Q: The target is a bacterial helix-turn-helix transcriptional regulator: MHRHYTTFGQRIRTLRIAKGYTLREFARLLDVSPTYISQIEQDRSNPPAEERIVRMSELFGLDADELLAHAGRVADDLPAIIRREPRALATFLRTANGLSADAITRLTQQAQDLQHERDSNDHDDPGCPLPGQETD

The starting binder is a nanobody, numbered sequentially: QVQLVESGGGLVQAGGSLRLSCAASGSTSSIDYMGWYRQAPGKERELVAAIILKTGSTYYADSVKGRFTISRDNAKNTVYLQMNSLKPEDTAVYYCAAEAEDDDNDYWGQGTQVTVSS

The two are predicted to dock like this:
Amino acid sequence: MHRHYTTFGQRIRTLRIAKGYTLREFARLLDVSPTYISQIEQDRSNPPAEERIVRMSELFGLDADELLAHAGRVADDLPAIIRREPRALATFLRTANGLSADAITRLTQQAQDLQHERDSNDHDDPGCPLPGQETD
Amino acid sequence: QVQLVESGGGLVQAGGSLRLSCAASGSTSSIDYMGWYRQAPGKERELVAAIILKTGSTYYADSVKGRFTISRDNAKNTVYLQMNSLKPEDTAVYYCAAEAEDDDNDYWGQGTQVTVSS
């Protein structure tokens, strides 16, 4: 199924109509002109900057990464995250490419478990019962 | 300019049915969207149902799914809202709205009252 044939503008219009926003109401909520929204929805203007796409996603109750992907983009924070561990994260992403959505969700859950475990270890030392406070 | 005229509102008992009509006239060749909205006293206006005329794609509020059907008459620039299994919470003024492809205006009818008695 080639679901990617829908343009960003077509997607925005579908989402706006599904939420019940008129053209003028949607433009007002985004602090832009109705003409600008019309041009985006008709694919006569490029998708807006990330900040406005994030605002659109908030109005639609959608994840911003989904809407950014429809604009052919990734969130501005992701390149910085990858640069923190560039070899490991590039390898992980290339290895994970083509996995099912369910498989990606399982990997995300595993990563979340590791983060939770790390946060607990940063605050607690469960293998060392402490009889009192401190040492000076 | 586009003019929209609603008809078909009225008083009906719960469980009953009504059919609303919205006829578009004027510069209608570029209309690509028509829809029904409603507003009860003290509440915000909400979408009920919409149709994109070029594709036939339809959209419904969750509160009316399975009970209301939007349809169109291609020959007449008219859309209909068939409302079945009506509930008291469906009581509202129902407005027809339209959008034209190359126009940054929304067009609205004057509204038609639907009252559902318990």

Where do they meet?

A: At a largely helical target site, where R13, R16, R24 and R44 supply positive charge, and I17, A18 and L23 nonpolar surface. The binder's CDR1 and CDR2 lie by target I17, its framework covers G20 and T22, and its acidic CDR3 reaches the arginines. Every structure here is computed, and every binding verdict comes from a predicted interface score, not a measurement. Each design edits the template, the best binder so far.

Q: What happens with Y33R in CDR1, plus D103Y and D104G in CDR3?

A: The design is predicted to bind worse. In the template, Y33 rests against target I17, D103 grazes L23, and D104 hydrogen-bonds to T35. The variant cannot be placed reliably, so its contacts offer no explanation.

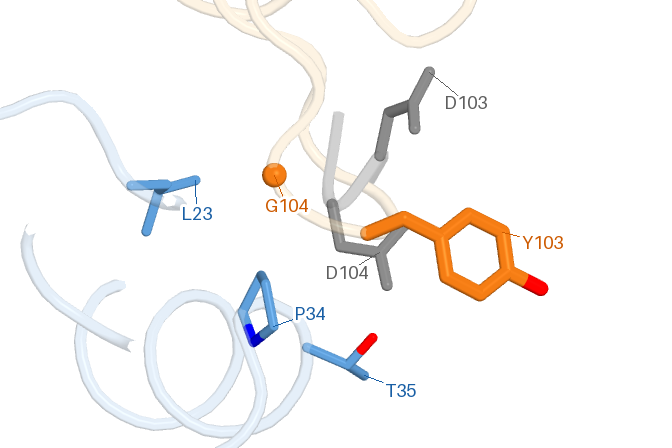
D104G and D103Y near target L23, P34 and T35, with old side chains gray, new ones orange and target residues blue. Each close-up shows one of several predicted models, with close polar atoms joined by dashes; the text goes by what most predictions agree on, which may be fewer bonds.

Q: And N105S, in CDR3?

A: It scores level with the template, which stays. The shorter serine only brushes target R24, so asparagine's hydrogen bond there seems dispensable.

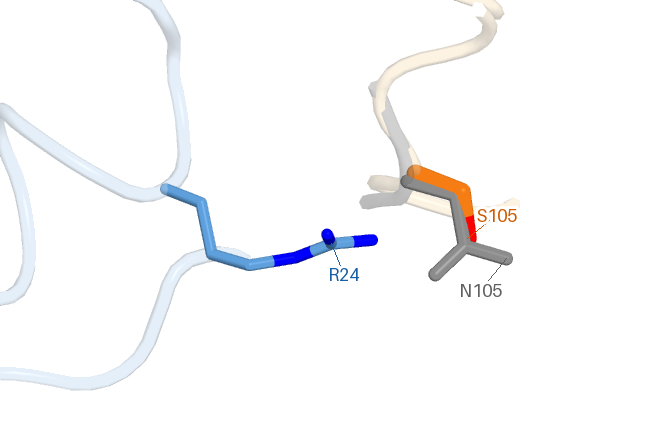
N105S beside target R24.

Q: What about D104A alone?

A: It is expected to enhance affinity and becomes the template. Aspartate sat against target P34 and T35, hydrogen-bonding to the latter; alanine lightly touches both, plus L23 and S38. Perhaps that bond did not repay the cost of pulling a charge out of water.

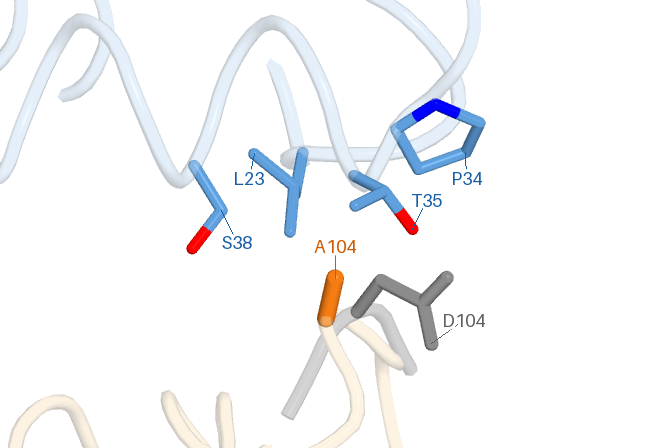
D104A with target L23, P34, T35 and S38.

Q: Next, Y33N with D102E and D106E in CDR3?

A: This design is superior by the score, and all three edits carry forward. N33 still meets target I17. The longer E102 forms a salt bridge to target R44, where aspartate had no steady partner. E106 keeps hydrogen bonds to target T22 and the R24 backbone, but loses the one to L23. Binder D32 also gives up its salt bridge to target R13. The added reach at 102 may help, though no edit is isolated.

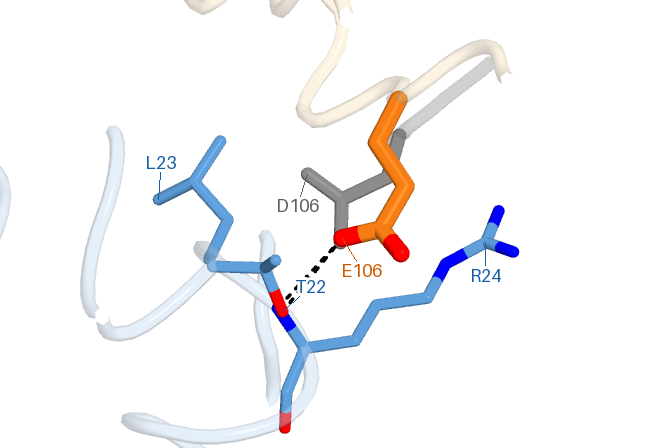
D106E with target T22, L23 and R24.

Q: How does Y59I fare in CDR2?

A: Predicted affinity is essentially unchanged, so tyrosine stays. Isoleucine covers the same target residues, T14, I17 and A18, suggesting that this patch needs nonpolar coverage more than a ring.

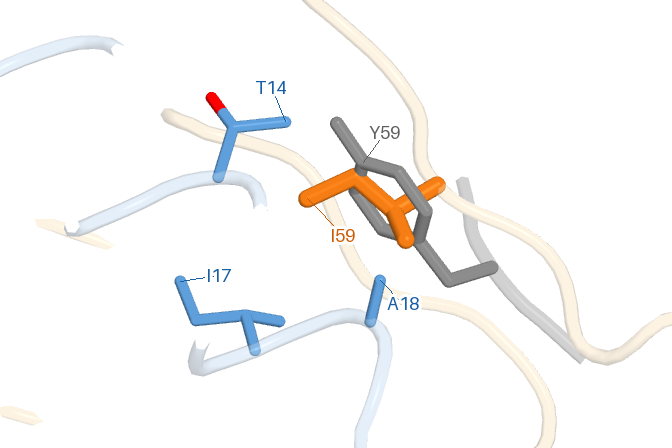
Y59I against target T14, I17 and A18.

Q: What of E101S, E102D and E106R, all in CDR3?

A: They score far below the template. Serine loses E101's salt bridges to target R13 and R16, and D102 no longer reaches R44. R106 drops the hydrogen bonds to target T22 and R24 and puts positive charge near R16. Stripping acids from a binder facing arginines, while adding a base, plausibly explains the fall.

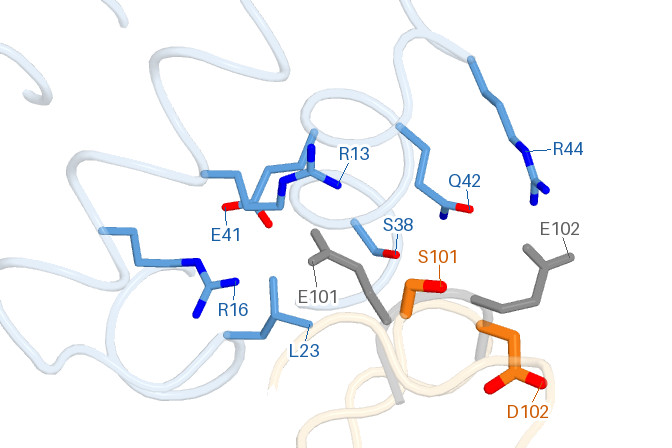
E101S and E102D amid target R13, R16, S38, E41, Q42 and R44.

Q: And E99D, near the start of CDR3?

A: It is expected to reduce affinity. Aspartate keeps the salt bridge to target R16, but loses glutamate's contact with L23, including a backbone hydrogen bond. Charge alone seems insufficient without the length.

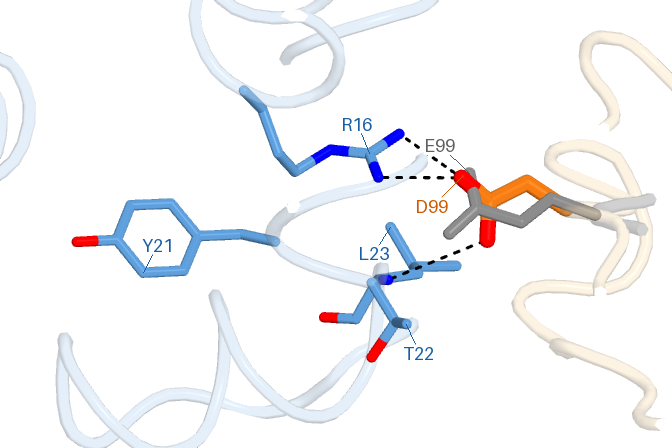
E99D with target R16, Y21, T22 and L23.

Q: What do M34V in CDR1, Y59F and E101L do together?

A: They are predicted to bind better as a set and form the new template. Position 34 has no steady target contact either way, and F59 covers the same patch as tyrosine. L101 trades salt bridges to target R13 and R16 for nonpolar contact with R13, L23 and Q42, keeping backbone hydrogen bonds to S38 and Q42. It also removes a negative charge beside target E41, while binder D32 and N33 gain hydrogen bonds to R13. Leucine is a plausible contributor, but is not tested alone.

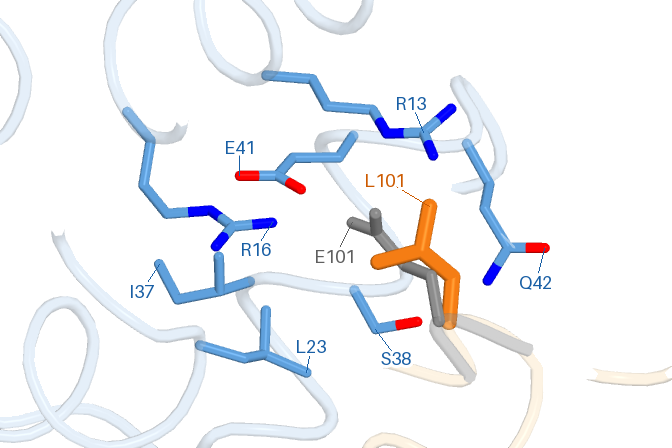
E101L among target R13, R16, L23, S38, E41 and Q42.

Q: What about D32Q in CDR1, with F59W and E106N?

A: The result is far inferior by the score. The edits disturb D32's link to target R13, F59's patch around I17, and E106's hold on T22 and R24. Lost negative charge or tryptophan's bulk could matter, but no dependable binding geometry emerges to tell.

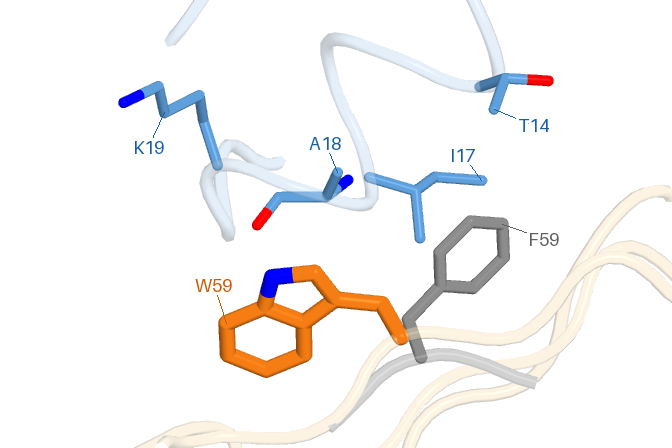
F59W by target T14, I17, A18 and K19.

Q: And D32N, N33R and L101P?

A: This design is predicted to bind much worse. N32 loses the backbone hydrogen bond to target R13, and R33 sets positive charge beside R13 and R16. Proline gives up leucine's contacts with target R13 and L23 and its bond to Q42. Repulsion and poorer filling probably both count.

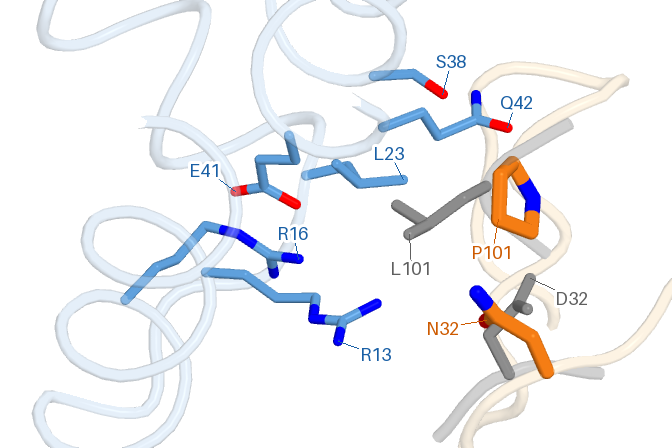
L101P and D32N near target R13, R16, L23 and Q42.

Q: What does E99N do?

A: It scores below the template. Asparagine keeps the hydrogen bond to target L23's backbone, but loses the R16 salt bridge and the snug fit against L23. Taken with E99D, this suggests the position needs both charge and reach.

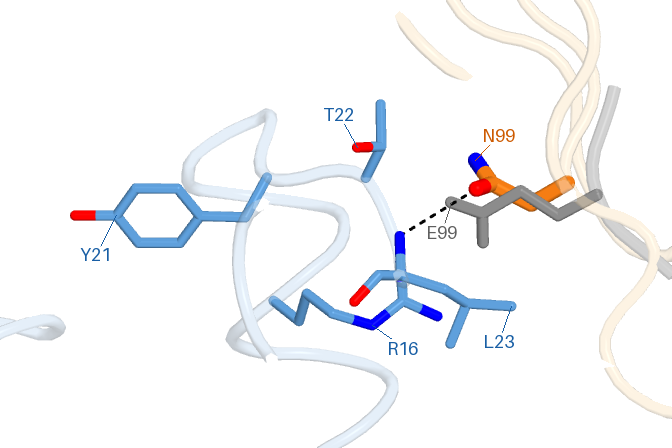
E99N with target R16, Y21, T22 and L23.

Q: How about E99W, L101D and A104Y in CDR3?

A: They are expected to reduce affinity sharply. Large rings replace the glutamate paired with target R16 and the alanine against P34, while an acid replaces the leucine by L23. Crowding is conceivable, but the model finds no trustworthy placement to show it.

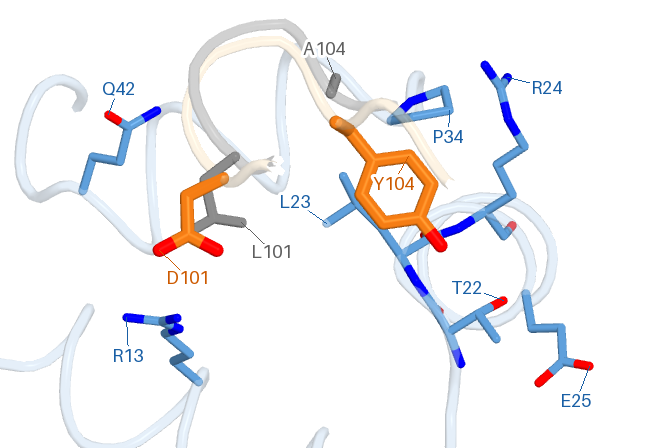
L101D and A104Y, laid onto the earlier design's pose, near target R13, L23, R24, P34 and Q42.

Q: What comes of F59Y, with A100S and E106D in CDR3?

A: Predicted binding is about the same, and the template stands. Y59 retains target I17 and A18 but not T14, and S100 just skims L23, where alanine had no steady contact. D106 exchanges the hydrogen bond to target T22 for a salt bridge to R24, so either acid appears workable.

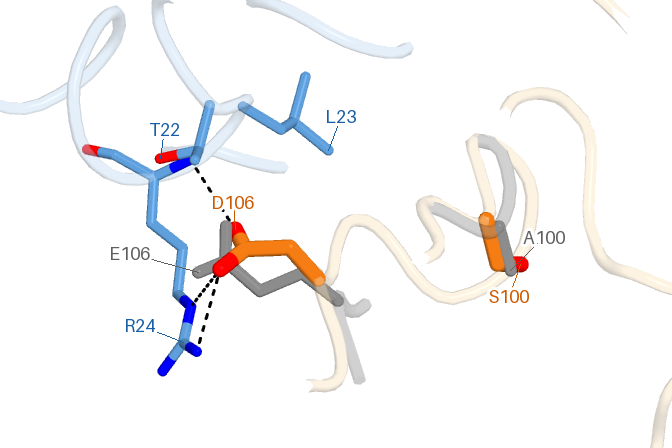
E106D and A100S with target T22, L23 and R24.

Q: And E99Q, E102Y and N105R in CDR3?

A: The design falls far below the template in score. Q99 still hydrogen-bonds to target R16 and L23, and Y102 lies against Q42 and R44, but neither can form the former salt bridge. R105 loses asparagine's faint contacts and finds no steady partner. The loop's shift toward positive charge may suit this basic site poorly.

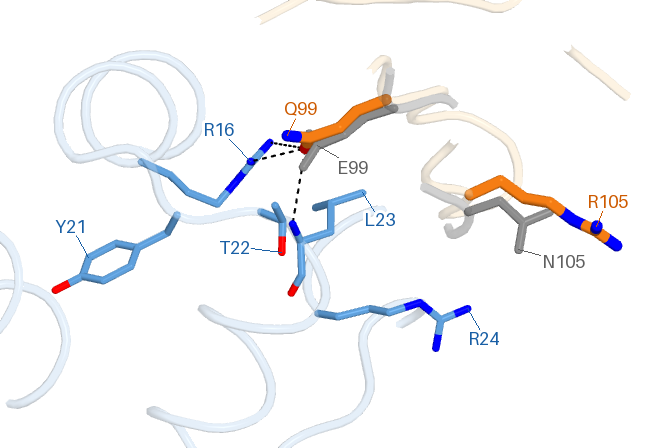
E99Q and N105R near target R16, T22, L23 and R24.

Q: What about I52A and F59V in CDR2, with L101A?

A: Binding is predicted to be much worse. A52 loses target I17, V59 reaches only A18, and A101 keeps just its backbone hydrogen bond to S38. The smaller side chains apparently leave nonpolar surface uncovered, though their shares cannot be separated.

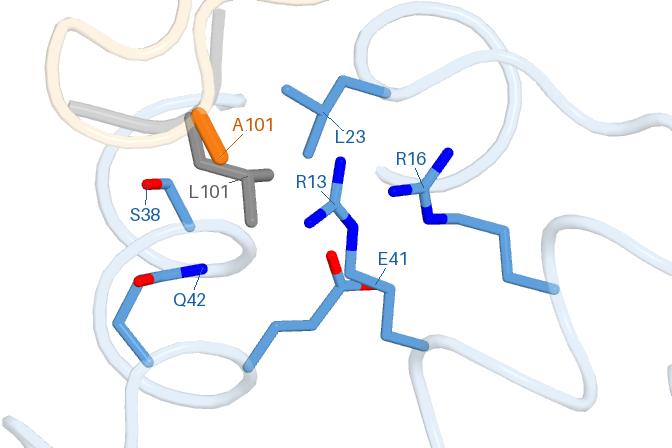
L101A with target R13, R16, L23, S38, E41 and Q42.

Q: And E102R, D103E and N105T in CDR3?

A: They score on a par with the template and are not kept. R102 loses the salt bridge to target R44 and only grazes S38 and Q42. Position 103 remains without a steady partner, and T105 gains a hydrogen bond to target R24. The R44 bridge therefore looks optional, unless other changes compensate.

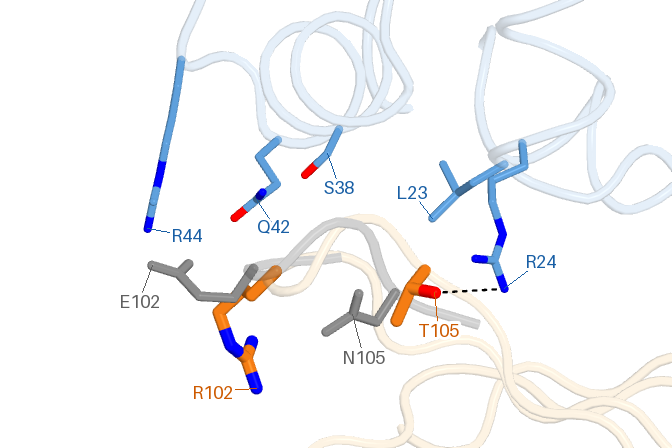
E102R and N105T with target L23, R24, S38, Q42 and R44.

Q: Which design is best overall?

A: The one carrying Y33N, M34V, Y59F, E101L, D102E, D104A and D106E. It is predicted to bind far better than the start, with moderate confidence in its modelled interface.

Its sequence: QVQLVESGGGLVQAGGSLRLSCAASGSTSSIDNVGWYRQAPGKERELVAAIILKTGSTFYADSVKGRFTISRDNAKNTVYLQMNSLKPEDTAVYYCAAEALEDANEYWGQGTQVTVSS

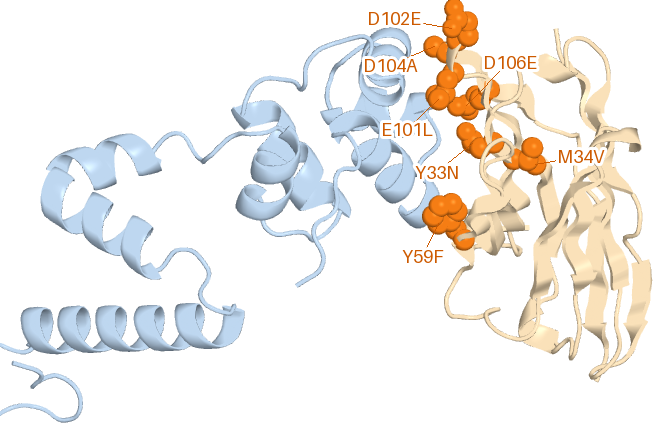
The final complex, with the target pale blue, the binder pale orange and side chains that differ from the start as orange spheres.

Q: What does this target want from a binder?

A: The predictions favor glutamate at binder 99, charged enough for target R16 and long enough for L23, and alanine over aspartate at 104, by target P34. Mostly on evidence from combined edits, they also favor leucine at 101, an acid at 106 by target T22 and R24, and substantial nonpolar side chains at 52 and 59 over target I17 and A18. Binder D32 and N33 engage target R13, while framework Y37, R45, L47 and W108 add contacts that no edit tests. Positions 102, 103 and 105 look more tolerant.

The predictions argue against shortening or neutralizing 99 and, less directly, against shrinking the nonpolar side chains or placing arginine at 33 or 106, beside the target's own positive charges.